# Minibinder against a NifX family protein

The target was the putative Fe-Mo cluster-binding NifX family protein from Dielma fastidiosa.

Target sequence: MKAAVTTENQEVFQHFGKCQTFTLAVIENNQILSKSMLDAQGNGHSALVGLLQAQGVDTLVCGGIGQGAVDALSAAGIQVIRGCQGRVSMILELLAQGLLKDNPSQVCDHHDHDCKEHTC

Starting binder: MSIEEEFEELLRNSSQYSKKEFALKFAILVRKAIEQGAMTPRIKELIAELQRKFDEFYERKSQ

All structures and binding outcomes here came from computational prediction, not from measurement.

## 1. Binder positions 20 and 54

Carrying K to R at position 20 and F to L at position 54, the binder was predicted to attach less firmly than the starting design, which remained the template (the best design so far). Binder K20, in helix 2, had rested against target Q97, and F54, in helix 3, against target S89, M90 and E93. The variant had no reliable pose, and the effects of the changes could not be separated.

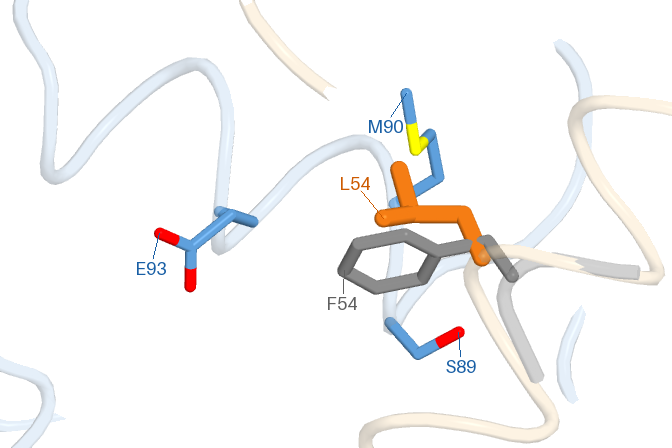
F to L at position 54, overlaid on the template's pose, with the old side chain gray, the new one orange and target S89, M90 and E93 blue. Dashes in these pictures mark polar contacts in a single prediction; the text follows the consensus of the predictions, so the two can differ.

## 2. Binder positions 24 and 60

Once L to R at position 24 and R to Y at position 60 were introduced, predicted binding became weaker. L24, in helix 2, had made a hydrophobic contact with target L99, while loop residue R60 had no lasting contact. With the placement now uncertain, either change could have been responsible.

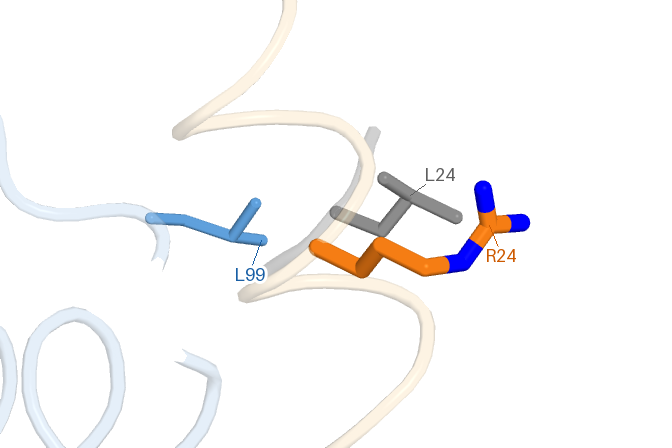
L to R at position 24, beside target L99.

## 3. Binder positions 35 and 51

The binder with E to A at position 35 and Q to E at position 51 underperformed the template in the prediction. E35 had no stable target contact, but Q51, in helix 3, had lain against target G86, R87 and M90. An acid near R87 might seem complementary, yet no dependable complex emerged.

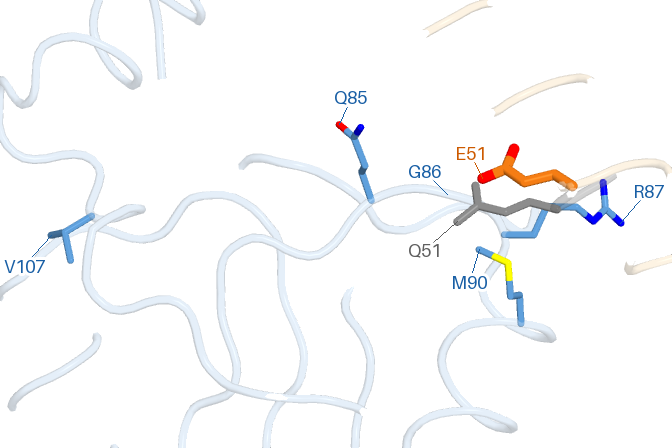
Q to E at position 51, near target G86, R87 and M90.

## 4. Binder positions 44 and 55

With K to F at position 44 and D to M at position 55, both in helix 3, the modelled complex seemed more loosely bound. K44 had not engaged the target consistently. D55 had formed a salt bridge with target R87 and a hydrogen bond to target S89. Uncharged methionine cannot form that bridge, a plausible cause, although the pose was unresolved and neither change was tested alone.

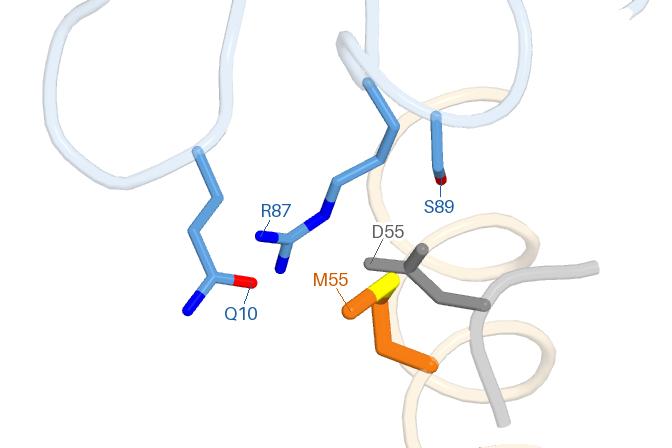
D to M at position 55, with target Q10, R87 and S89.

## 5. Binder position 24

L to V at position 24 was unfavorable for predicted binding. The shorter valine may have fallen short of target L99, which leucine had touched, but the model was too uncertain to show this.

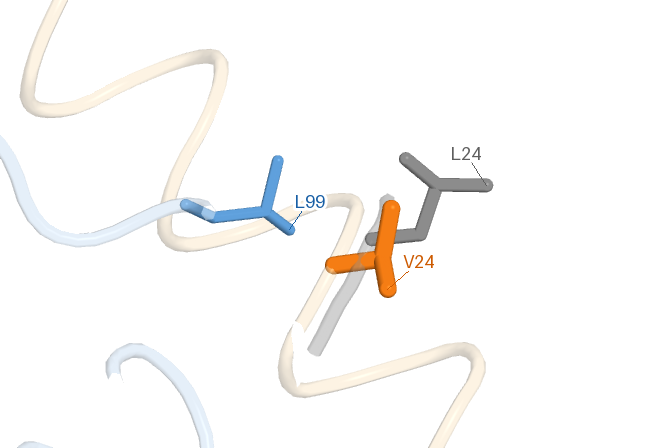
L to V at position 24, next to target L99.

## 6. Binder positions 31 and 55

Carrying R to N at position 31 and D to E at position 55, the binder was expected to hold on less firmly. The first change removed a positive charge in helix 2 near the likewise positive target K101. The second lengthened the acid paired with target R87. Both looked chemically reasonable, and the earlier contacts did not explain why the variant lacked a settled pose.

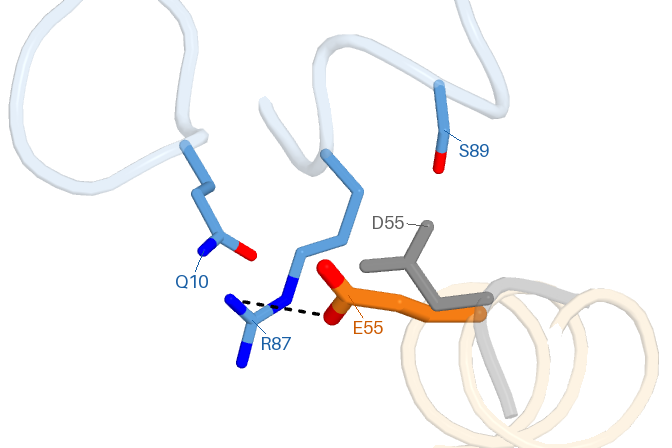
D to E at position 55, with target Q10, R87 and S89.

## 7. Binder position 51

Once Q to F at position 51 was introduced, the design became a weaker binder in the model and could not be placed reliably. A rigid, nonpolar ring may have fitted poorly where glutamine had met the target's G86–R87 loop and M90.

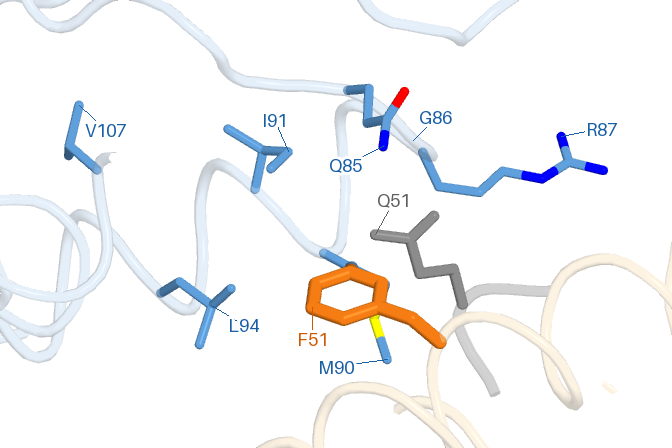
Q to F at position 51, among target residues including G86, R87 and M90.

## 8. Binder positions 23 and 59

The binder with A to V at position 23 and E to I at position 59 was predicted to outbind the template, and replaced it. In helix 2, A23 had only grazed target M90, E93, L94 and L99, whereas the larger V23 sat against M90, E93 and L94. In helix 3, I59 kept the contact with target S89 but gave up the salt bridge from E59 to target K35. Better filling of a largely hydrophobic patch may have outweighed that loss, though neither change was isolated.

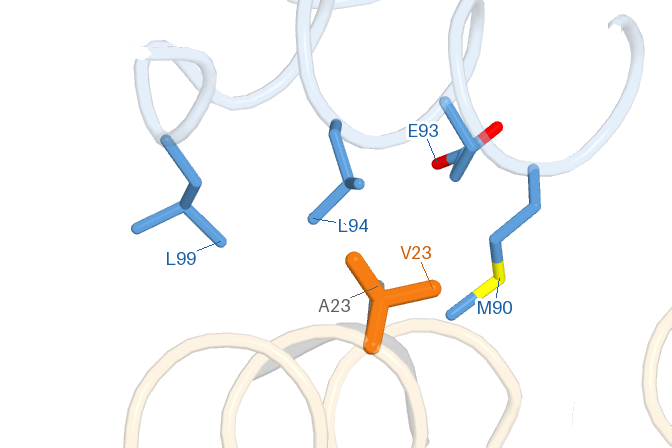
A to V at position 23, facing target M90, E93, L94 and L99.

## 9. Binder position 51

With Q to E at position 51 alone, the predicted complex seemed far more loosely bound. In this template, Q51 touched target G86, R87 and M90 and hydrogen-bonded to the backbone of R87. The variant had no trustworthy pose to reveal why glutamate fared so poorly.

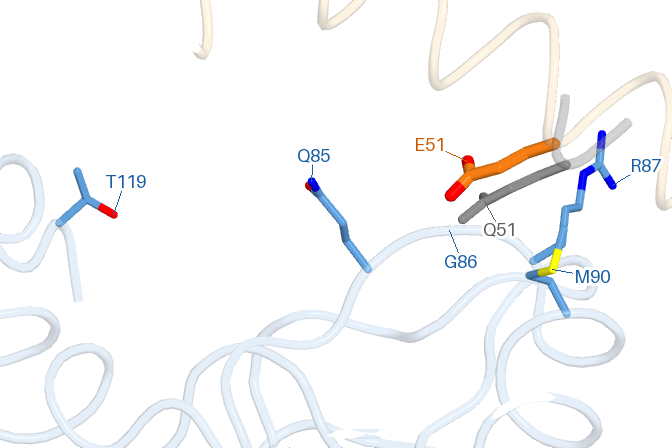
Q to E at position 51, alongside target G86, R87 and M90.

## 10. Binder positions 31 and 51

R to N at position 31, together with Q to E at position 51, was favorable for predicted binding, and this variant became the template. N31 lay against target K101 without arginine's like charge. E51 retained glutamine's contacts, including the hydrogen bond to the target R87 backbone. The pose shifted, parting binder V23 from target M90 and binder I59 from target S89.

Only N31 distinguished this variant from the previous one, so relief of repulsion may have allowed a pose that accommodated E51. The benefit seemed to depend on context, since N31 had also been part of the weaker variant 6.

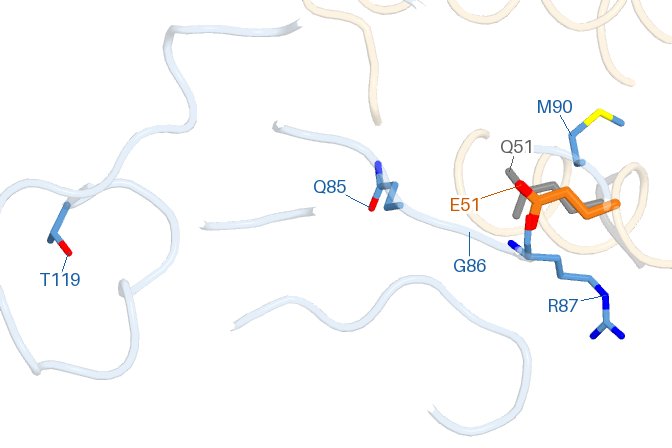
Q to E at position 51, with target Q85, G86, R87 and M90.

## 11. Binder position 55

Carrying D to E at position 55, the binder was predicted to attach more firmly, and the change was kept. E55 preserved the salt bridge to target R87 and the hydrogen bond to target S89, and now also nestled against S89. Its extra methylene probably suited the shifted pose, which might explain the contrast with variant 6.

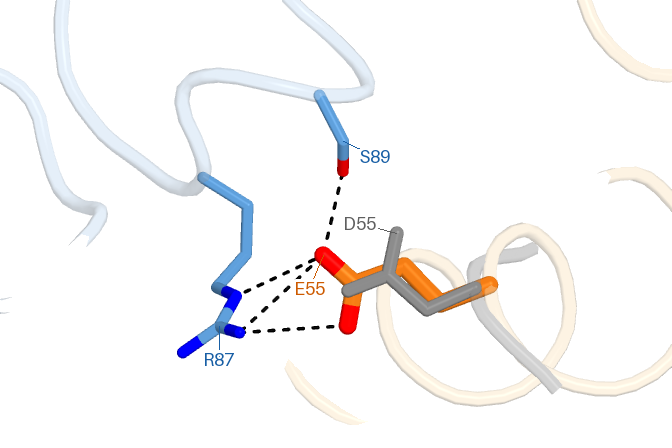
D to E at position 55, beside target R87 and S89.

## 12. Binder positions 19 and 26

Once K to R at position 19 and F to I at position 26 were introduced in helix 2, computed binding became much weaker. K19 had formed a salt bridge with target E93, and F26 had covered target M90 and L94. Arginine keeps the charge, so the lost ring was the likelier cause, but no clear pose or single change confirmed it.

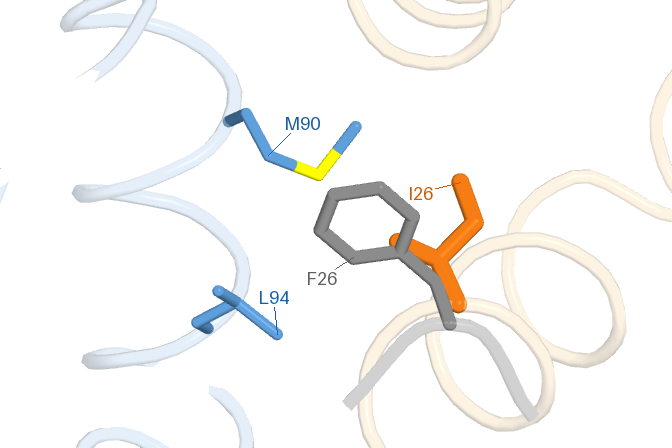
F to I at position 26, facing target M90 and L94.

## 13. Binder positions 24 and 61

The binder with L to R at position 24 and K to R at position 61 outbound the template in the prediction and took its place. R24 only brushed target L99, and loop position 61 had no persistent contact before or after. Elsewhere, binder V23 regained target M90, while binder E51 lost target G86. These contacts did not clearly explain the gain. Set against variants 2 and 5, it suggested that the need for L24 depended on the rest of the binder.

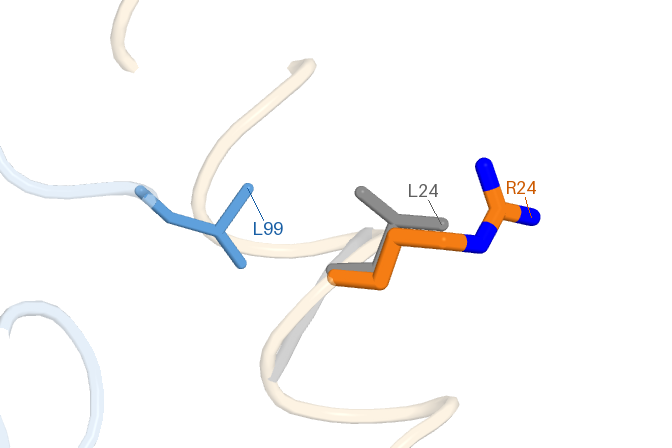
L to R at position 24, near target L99.

## 14. Binder positions 20 and 54

With K to R at position 20 and F to L at position 54, the modelled complex seemed much more loosely bound, and its pose was uncertain. K20 had scarcely reached target Q97 in this template, while F54 still spanned target S89, M90 and E93, making position 54 the stronger suspect.

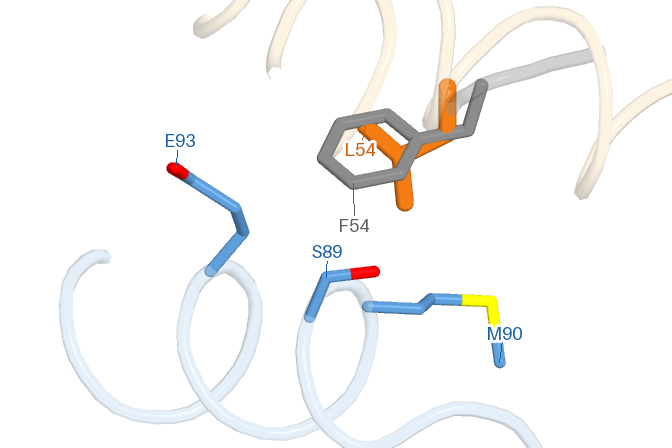
F to L at position 54, with target S89, M90 and E93.

## 15. Binder position 54

F to L at position 54 alone was strongly unfavorable for predicted binding. This change was thus enough to unsettle the pose. Leucine is also hydrophobic, but probably could not replace the broad, flat ring lying across target S89, M90 and E93.

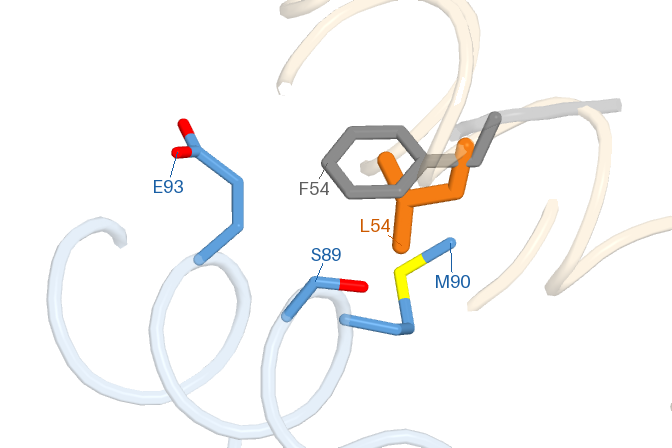
F to L at position 54, overlaid on the template's pose beside target S89, M90 and E93.

## 16. Binder positions 2 and 54

Carrying S to L at position 2 and F to L at position 54, the binder was expected to attach far less firmly. Loop residue S2 had no regular target contact, and replacing it did not offset the loss of the ring against target S89, M90 and E93. The placement was again unreliable.

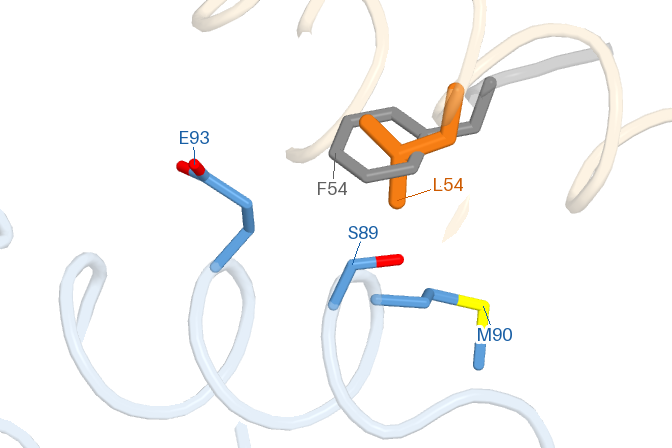
F to L at position 54, near target S89, M90 and E93.

## What the predictions favored

Variant 13 was the best design, with a confidently modelled interface and far better predicted binding than the start. Its new residues were V23, R24, N31, E51, E55, I59 and R61.

Final binder: MSIEEEFEELLRNSSQYSKKEFVRKFAILVNKAIEQGAMTPRIKELIAELERKFEEFYIRRSQ

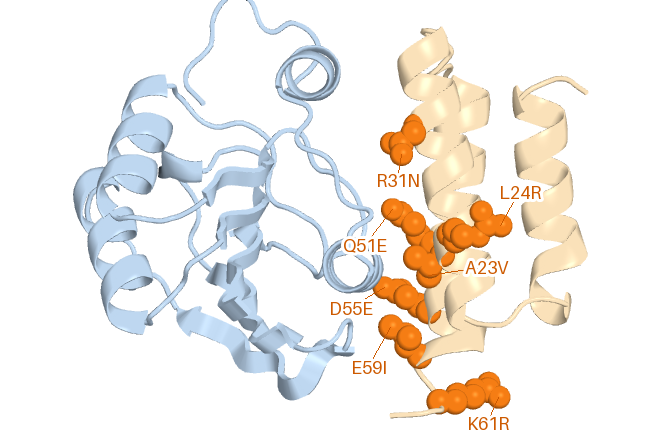
The final complex, with the target pale blue, the binder pale orange and side chains differing from the start as orange spheres.

The predictions favored hydrophobic cover for the target helix around M90, E93 and L94, supplied by binder V23, F26 and F54, with A27 against target L99. The evidence for an aromatic ring was clearest at position 54 and only suggestive at 26.

Around this patch, they favored complementary polar groups: positive K19 for target E93, neutral N31 beside target K101, and acidic E55 for target R87 and S89. Glutamate at 51, against target R87, fared well only alongside N31.

The changes to avoid were leucine at 54, phenylalanine at 51 and valine at 24, and probably losing the acid at 55 or placing a positive charge near target K101. Several changes fared differently as their partners and the template changed, so each outcome was best read in its own context.